Redesigning an Antibody Fv Against an HPr Family Phosphocarrier Protein

Target, HPr family phosphocarrier protein from Candidatus Poseidoniia: MAVENLVTVTNPVGLHARPVAQIVELARSLEVVITINKGETVGHGHSTLSMLAMGVVTGDEVVVRATGKDAEIAVQEVLAVLTSREPS

Starting antibody Fv, numbered sequentially along each chain: VH: EVQLVESGGGLVQPGGSLRLSCVASGFTFRKYNMNWVRQAPGKGLEWLSYIGLIPSLKYYADSVKGRFTISRDNAKNSMYLQMNSLRAEDTAVYYCVRMNTLFNSSGVPRALVSWGQGTLVTVSS VL: DIVMTQSPLSLPVTPGEPASISCRSSQSLLQGKFSFLDWYLQKPGQSPQLLIYLASNRDSGVPDRFSGSGSGTDFTLKISRVEAEDVGVYYCMQALPPYTFGQGTRLEIK

Co-folded model of the target and the binder:
Amino acid sequence: MAVENLVTVTNPVGLHARPVAQIVELARSLEVVITINKGETVGHGHSTLSMLAMGVVTGDEVVVRATGKDAEIAVQEVLAVLTSREPS
Amino acid sequence: EVQLVESGGGLVQPGGSLRLSCVASGFTFRKYNMNWVRQAPGKGLEWLSYIGLIPSLKYYADSVKGRFTISRDNAKNSMYLQMNSLRAEDTAVYYCVRMNTLFNSSGVPRALVSWGQGTLVTVSS
Amino acid sequence: DIVMTQSPLSLPVTPGEPASISCRSSQSLLQGKFSFLDWYLQKPGQSPQLLIYLASNRDSGVPDRFSGSGSGTDFTLKISRVEAEDVGVYYCMQALPPYTFGQGTRLEIK
């Protein structure tokens, strides 16, 4: 199952250490492969370094993609992380 | 059939604490995010808290942040709301709510689709 | 927090006539192609129920006399012909965390 959604990052810290840690934990806890794209730049949900290296900041548009049994739930949770206006 | 049953409401004095529980059945609980919503008597709906699929994914309304703690126990199909430092304005019916996670052609809906019957919390001297 | 403002707050309606409820958000709810705005109805003595999700999609079993429209910050719920069973309080809610409800619109038969 493949699911994707375009999102505007409204998290005030962008794709920084804490949101990245949450996405890594989701990728490890669910039956899913998660990727995030900013244009041609790809971050992999299992890789803290690859996601931090994307340089995603508040206001950027990214595509969240997931494949696997838990793809729908994973995209929903990643969207919550990226669009939350409050730190969790 | 999806069922959500709240419990733990009651009368408590200002400054006191209560723990609400919600027992879920009819779906794979660990795969759904869950919410608490309250409604003061004669007033509108107020979303309070969200708990996601991992322990770090918790969100709170400003009105309860620092006083209320959401948690879940997936082995027991249960969600909890620990309410501390209660105030008169916390008097309300508290609803356990499951969010819809099913994908469809209209996108990834995040709607509040299954609501429990509610449990009444009264904060009074 | 995103503030949701509904109008009117009270809506007396003659049966068979149309009704319209406005909801405005303090910030855009648009994410990609979708506006994350839902509508709920709470009938007297009942728990709330979903009517419309993602601004314009009716939930299963919702009559087609209900329609939602709008994008970004301005949204409208319309009932083409009000029936007695439509009495209750209507809430919009923005579905970007932290979530927020509007104040509610009480629809009554006059």

Every structure and every binding outcome described here was computed from modelled complexes of the two partners; none was measured.

1. The first mutant carried arginine in place of Tyr50 in CDR-H2 of VH. It was predicted to weaken binding, so the starting design remained the current lead. Tyr50 had hydrogen-bonded through its side chain to Glu77, on a helix of the target. Arginine's positive charge might seem a natural partner for that glutamate, yet the model could not place the mutant on the target with confidence, so there were no new contacts to read. Perhaps opposite charge alone could not replace a tyrosine that is both aromatic and able to hydrogen-bond, but that is only an inference.

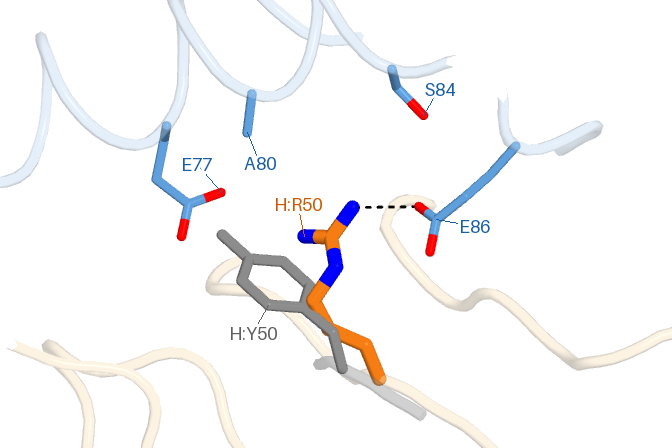
VH arginine in place of Tyr50, near target residues Glu77, Ala80, Ser84 and Glu86; the old side chain is gray, the new one orange and the target's residues blue. Dashes in these pictures mark polar contacts in a single prediction; the text counts only contacts that most of the models share.

2. This mutant had aspartate in place of Leu53, also in CDR-H2 of VH. Binding was predicted to weaken greatly, and the lead did not change. Leu53 had rested against Leu30, Ile73 and Glu77 of the target, while its backbone made a hydrogen bond to Glu77. With aspartate there, no reliable placement emerged. A likely reason is charge: the mutation swapped a greasy side chain for a negative one beside a glutamate that is itself negative.

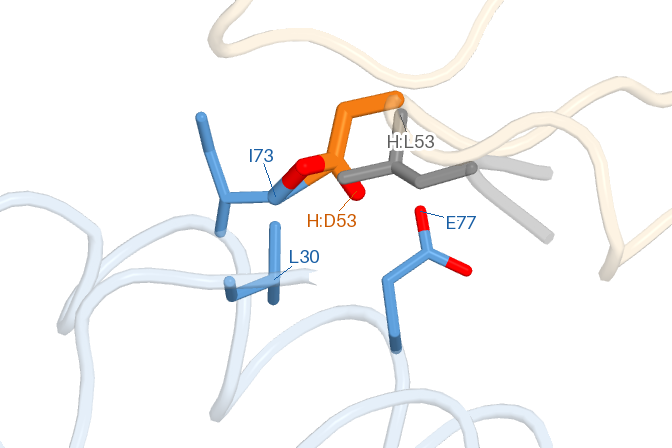
VH aspartate in place of Leu53, with target residues Leu30, Ile73 and Glu77.

3. Here the mutation was in CDR-L1 of VL, asparagine in place of Gln31. It was predicted to strengthen binding by a large margin, and this mutant became the current lead. The glutamine side chain had hydrogen-bonded to the backbone of Thr8, on a strand of the target, and touched both Thr8 and Thr83. Asparagine has the same amide group on a shorter side chain; it kept the hydrogen bond and the contact with Thr8 but let go of Thr83. Elsewhere, the backbone of VH Lys58 gained a hydrogen bond to Ser88, VH Phe103 reached Gln76 and VH Val108 reached Asn5, while VH Arg110 lost its packing on Gln76 and VL Pro97 its packing on Ala80. The shorter amide may simply fit better, though these contacts do not account for so large a predicted gain.

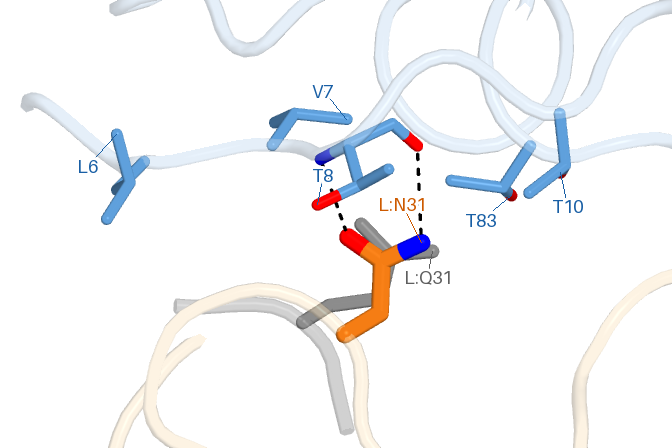
VL asparagine in place of Gln31, with target residues Leu6, Val7, Thr8, Thr10 and Thr83.

4. Three VH mutations were made together: isoleucine in place of Leu57 in CDR-H2, and isoleucine in place of Thr101 and serine in place of Asn104, both in CDR-H3. The combination was predicted to strengthen binding, and all three mutations joined VL Asn31 in the current lead. At position 57, isoleucine stayed against Gln22, Glu77 and Val81 but gave up Leu26, which VH Leu53 now touched instead. At position 101, threonine had met only Ile73, whereas isoleucine packed against Glu72, Ile73 and Gln76. Position 104 had no steady contact with the target before or after. Arg110 and VL Pro97 recovered their packing on Gln76 and Ala80, while Asn33 and the backbone of Asn100 each lost a hydrogen bond to Gln76, and Phe103 lost its packing there. The added greasy surface at 101 may have helped, but the three mutations were not separated, so none can take the credit.

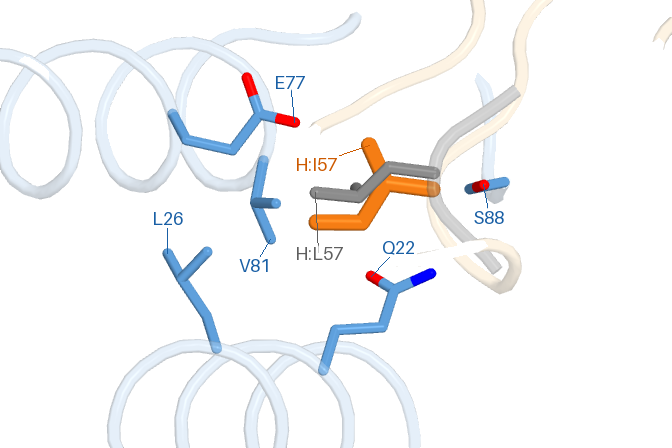
VH isoleucine in place of Leu57, with target residues Gln22, Leu26, Glu77, Val81 and Ser88.

5. In CDR-H1 of VH, this mutant had arginine in place of Lys31. Predicted binding was about the same, and the lead kept its lysine. Lys31 formed a salt bridge with Asp70, in a loop of the target, and lay against Ile73, despite sitting near the like-charged Lys69. Arginine preserved both the salt bridge and the packing. The likely reading is that either positively charged side chain serves here.

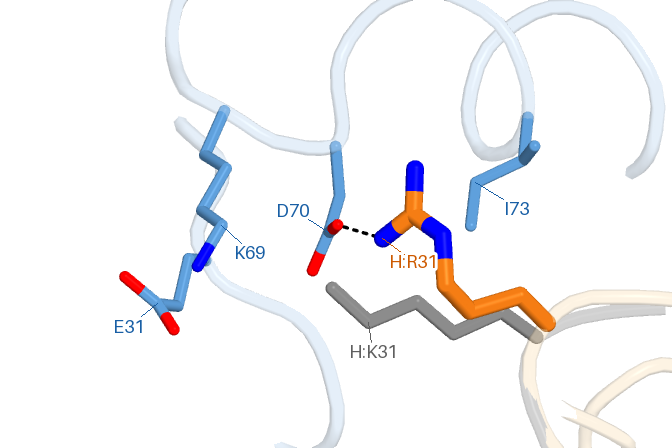
VH arginine in place of Lys31, with target residues Glu31, Lys69, Asp70 and Ile73.

6. Another triple mutant combined alanine in place of Gly52 in CDR-H2 of VH, histidine in place of Arg110 in CDR-H3 of VH, and tyrosine in place of Leu96 in CDR-L3 of VL. Together they were predicted to weaken binding severely, and none was carried forward. Arg110 had made a salt bridge with Glu77 and hydrogen bonds to both the side chain and the backbone of Gln76. Histidine held on to the backbone hydrogen bond and packed on Gln76 and Ala80, but the salt bridge was gone, in keeping with histidine's weaker positive charge. Tyr96 still packed on Thr83, though that position's backbone hydrogen bond to Arg85 disappeared. Position 52 had only a faint contact with Glu77 in either form. Hydrogen bonds from Tyr50 and the backbones of Leu53 and Ser56 were also lost, and the blame cannot be divided among the three mutations.

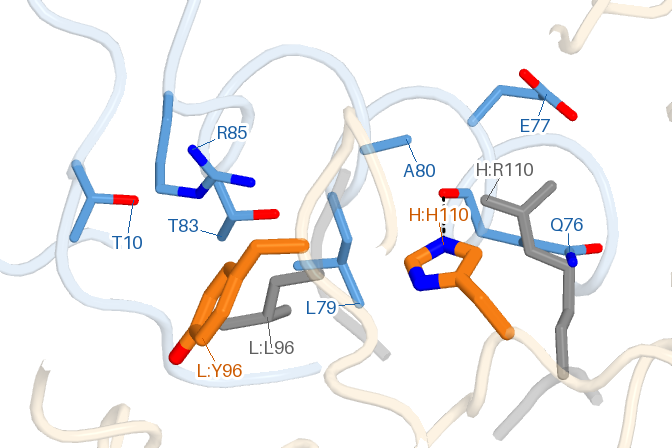
VH histidine in place of Arg110 and VL tyrosine in place of Leu96, with target residues Thr10, Gln76, Glu77, Leu79, Ala80, Thr83 and Arg85.

7. This mutant returned to CDR-H1 of VH, with tryptophan in place of Lys31. Binding was predicted to weaken greatly, so Lys31 stayed in the lead. Tryptophan kept the packing on Ile73 but could not form the salt bridge with Asp70, since it carries no charge. Set beside the arginine mutant, which held that salt bridge and was predicted to bind about as well as lysine, this suggests that the positive charge matters more here than a large aromatic surface.

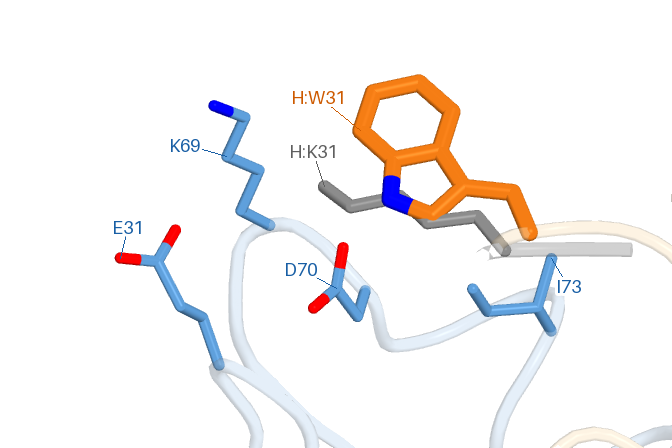
VH tryptophan in place of Lys31, with target residues Glu31, Lys69, Asp70 and Ile73.

8. Alanine in place of VH Gly52, in CDR-H2, was now tested alone. It was predicted to weaken binding, and glycine was retained. The residue itself only grazed Glu77 before and after. The changes lay around it: the backbone of Leu53 lost its hydrogen bond to Glu77, Ile57 exchanged packing on Glu77 for packing on Leu26, and VL Leu96 no longer packed on Thr83. Even one extra methyl group may disturb this part of the loop, where glycine is the smallest and most flexible choice.

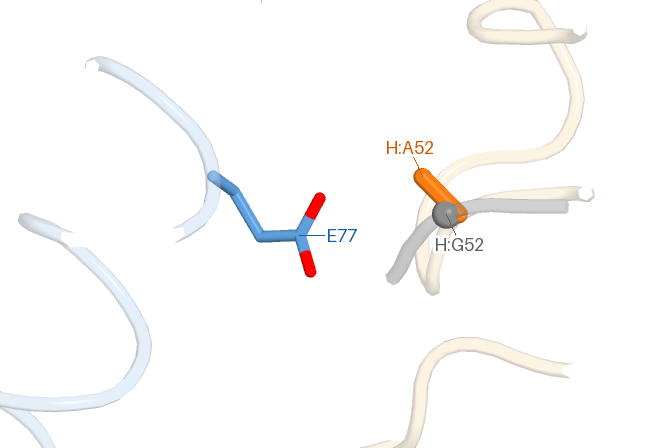
VH alanine in place of Gly52, with target residue Glu77.

9. Three VH mutations came together in this mutant: tyrosine in place of Asn33 in CDR-H1, and arginine in place of Ile57 and serine in place of Tyr59 in CDR-H2. The set was predicted to weaken binding greatly, and the lead was unchanged. Tyr33 kept the hydrogen bond to Glu77 and added packing on it. Arg57, however, only skimmed Gln22, Ala80, Val81 and Ser84, where isoleucine had packed on Gln22, Glu77 and Val81. Ser59 lost the packing on Ser84 and Ser88 and the hydrogen bond to the backbone of Ala80, making one to Glu86 instead. The whole binder also shifted on the target, and Tyr50 turned from Glu77 to Glu86. Losing greasy and aromatic surface at 57 and 59 may have contributed, but the mutations cannot be told apart.

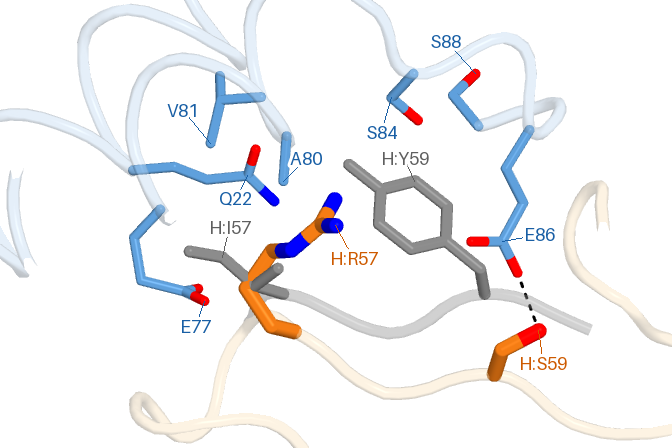
VH arginine in place of Ile57 and serine in place of Tyr59, with target residues Gln22, Glu77, Ala80, Val81, Ser84, Glu86 and Ser88.

10. This mutant had histidine in place of Arg30, in CDR-H1 of VH. Its predicted binding was about the same, and Arg30 remained in the lead. The arginine had only brushed Ser29 of the target, and histidine made no steady contact at all. Elsewhere, Val108 gained packing on Val3. With so little contact to lose, a flat outcome is unsurprising.

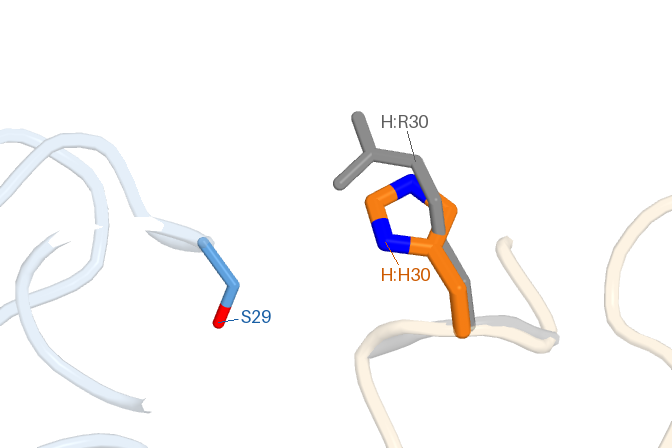
VH histidine in place of Arg30, with target residue Ser29.

11. Tyrosine in place of VH Lys31 in CDR-H1, arginine in place of VH Ile54 in CDR-H2 and phenylalanine in place of VL Gly32 in CDR-L1 were made together. This mutant was predicted to bind far more weakly, and none of its mutations was kept. In the lead, Lys31 had its salt bridge with Asp70, Ile54 packed on Gln22, Glu25 and Leu26, and Gly32 barely met Leu6 and Thr8. The mutant could not be placed reliably, so its own contacts are unknown. Loss of the positive charge at 31 would fit the tryptophan result, but the shares of the three mutations remain unresolved.

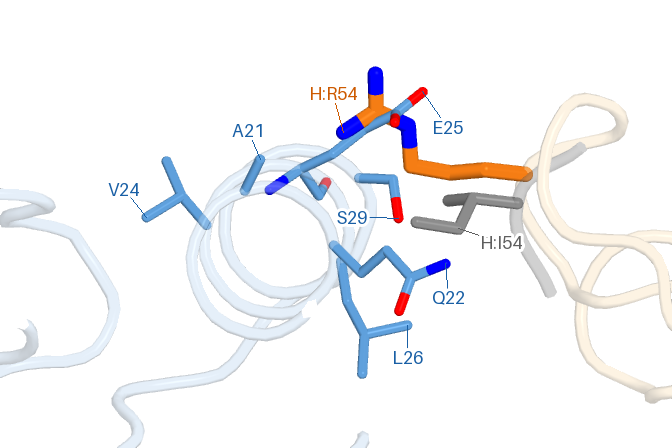
VH arginine in place of Ile54, laid onto the earlier design's pose, with target residues Ala21, Gln22, Val24, Glu25, Leu26 and Ser29.

12. In CDR-L1 of VL, this mutant had tyrosine in place of Phe34. Predicted binding did not change appreciably, and phenylalanine stayed. Both side chains made only slight contact with Asn5, on a strand of the target. Tyrosine keeps the aromatic ring and adds a hydroxyl, which found no partner on the target.

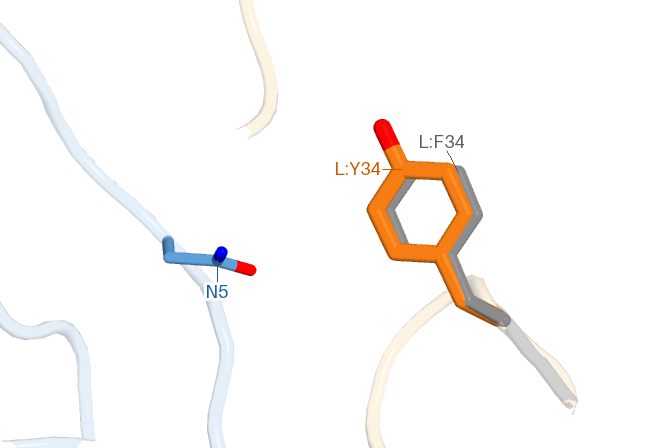
VL tyrosine in place of Phe34, with target residue Asn5.

13. This mutant carried valine in place of Ser56, in CDR-H2 of VH. It was predicted to weaken binding greatly, and the lead kept its serine. Ser56 had hydrogen-bonded through its side chain to Glu25 and through its backbone to Gln22 and Ser88. Valine only skimmed those three residues, with every one of the hydrogen bonds gone. Its side chain is nonpolar and cannot replace the bond to Glu25, which probably explains part of the loss.

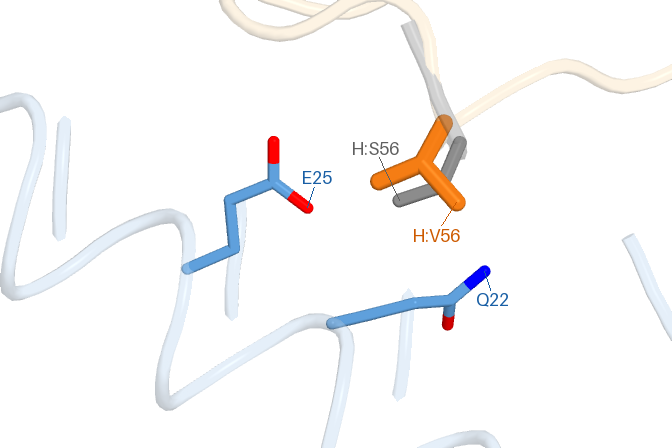
VH valine in place of Ser56, with target residues Gln22 and Glu25.

14. Glutamine in place of Pro109, in CDR-H3 of VH, was the mutation here. Binding was predicted to be about the same, and proline stayed. Pro109 had barely met Gln76, and glutamine made no steady contact. Around Arg85 the hydrogen bonds were reshuffled: VL Gln27 and the backbone of VL Ser28 gained them, while the backbones of VL Leu96 and Pro98 lost them. Ile101 also stopped packing on Glu72. These gains and losses may roughly have offset one another.

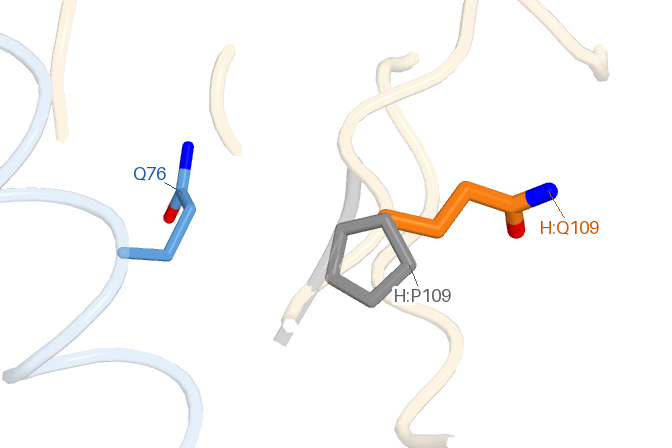
VH glutamine in place of Pro109, with target residue Gln76.

15. This mutant had leucine in place of Tyr59, in CDR-H2 of VH. It was predicted to weaken binding, and the tyrosine was retained. Tyr59 had hydrogen-bonded through its side chain to the backbone of Ala80 and packed on Ser84 and Ser88. Leucine touched only Ser88. Tyr50 also lost its hydrogen bond to Glu77, and the backbone of Lys58 its bond to Ser88. Leucine is greasy but cannot hydrogen-bond through its side chain, a probable reason for the weaker prediction.

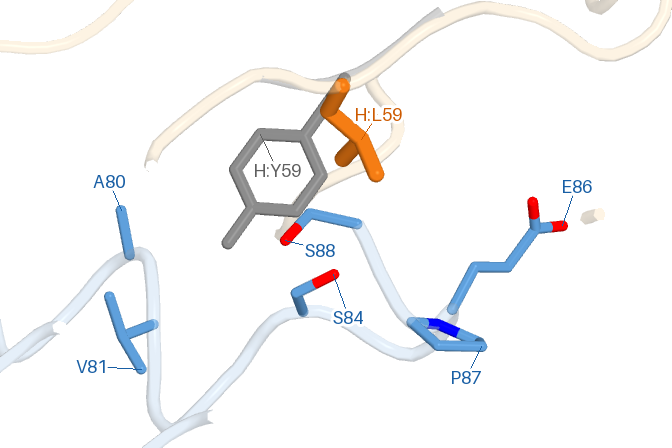
VH leucine in place of Tyr59, with target residues Ala80, Val81, Ser84, Glu86, Pro87 and Ser88.

16. Proline in place of Leu53, in CDR-H2 of VH, was the single mutation in this mutant. It was predicted to strengthen binding, and it entered the current lead. Leucine had packed on Leu26, Ile73 and Glu77, with a backbone hydrogen bond to Glu77; proline kept only the packing on Glu77. Nearby, Tyr32 now packed on Ile73, Lys31 on Asp70, and Asn100 hydrogen-bonded to Gln76. Ile57 let go of Glu77, and Ile101 of Glu72 and Ile73. The tally does not clearly explain the gain. Proline's rigidity may help hold the loop in shape, and unlike aspartate it brings no negative charge near Glu77.

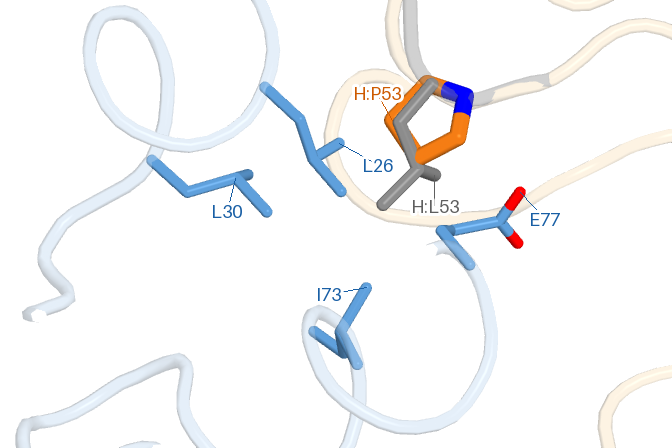
VH proline in place of Leu53, with target residues Leu26, Leu30, Ile73 and Glu77.

17. In this mutant, lysine stood in place of Ile101 in CDR-H3 of VH. Binding was predicted to weaken greatly, and isoleucine stayed in the lead. In that lead, the backbone of Ile101 hydrogen-bonded to Gln76. Lysine lost that bond and only grazed Glu72, despite their opposite charges. Asn100 lost both its packing on Gln76 and its hydrogen bond to it, and Arg110 its salt bridge with Glu72, while Lys31 gained one with Glu31. A long, charged side chain seems poorly suited to this spot.

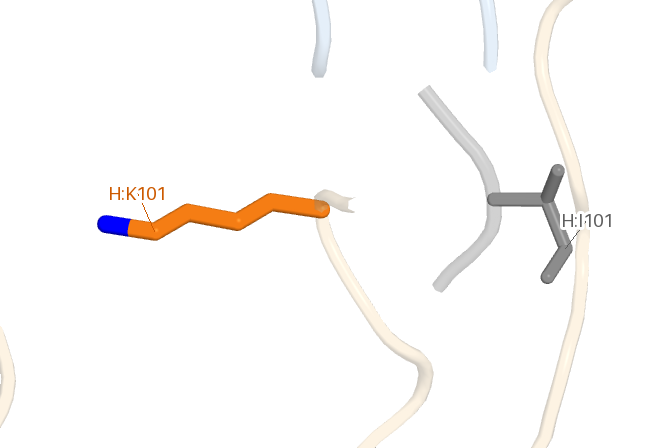
VH lysine in place of Ile101, with the old binder laid onto the new pose; no target residue is close enough to be drawn.

The overall best design was therefore the mutant with VH Pro53, Ile57, Ile101 and Ser104 and VL Asn31. It was predicted to bind far more strongly than the starting design.

Best design, numbered in the same way: VH: EVQLVESGGGLVQPGGSLRLSCVASGFTFRKYNMNWVRQAPGKGLEWLSYIGPIPSIKYYADSVKGRFTISRDNAKNSMYLQMNSLRAEDTAVYYCVRMNILFSSSGVPRALVSWGQGTLVTVSS VL: DIVMTQSPLSLPVTPGEPASISCRSSQSLLNGKFSFLDWYLQKPGQSPQLLIYLASNRDSGVPDRFSGSGSGTDFTLKISRVEAEDVGVYYCMQALPPYTFGQGTRLEIK

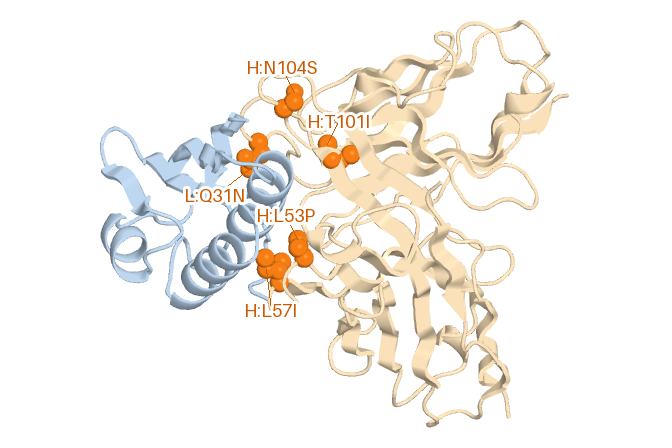
The whole final complex, with the target pale blue, the binder pale orange and the side chains that differ from the start shown as orange spheres.

What this target wants from a binder

The predictions favor a binder that meets the target's helices mainly through CDR-H2 of VH. There, Tyr50 and Tyr59 supplied aromatic side chains that also hydrogen-bond, to Glu77 and to the backbone of Ala80; arginine at 50 and leucine at 59 were both predicted to be worse. Position 56 called for a small polar residue, and serine was strongly favored over valine. Position 52 favored glycine over alanine. At 53, proline was preferred to leucine, and aspartate, negative beside Glu77, was the one to avoid.

In CDR-H1, position 31 needed a positive charge near Asp70. Lysine and arginine were predicted to be equivalent, while tryptophan was much worse. In CDR-H3, isoleucine at 101 was far better than lysine. In CDR-L1 of VL, asparagine at 31 was strongly favored over glutamine for meeting the backbone of Thr8.

Other lessons are less certain. Isoleucine at VH 57 and 101 and serine at 104 arrived together, so their separate shares are unknown. Arginine at VH 54 or 57, histidine at VH 110 and tyrosine at VL 96 appeared only in combinations predicted to be much worse; keeping Ile54, Ile57, Arg110 and Leu96 is the cautious choice, not a proven need. VH 30, VH 109 and VL 34 made little contact with the target and tolerated the one change tried at each, so they offer some freedom for other design aims.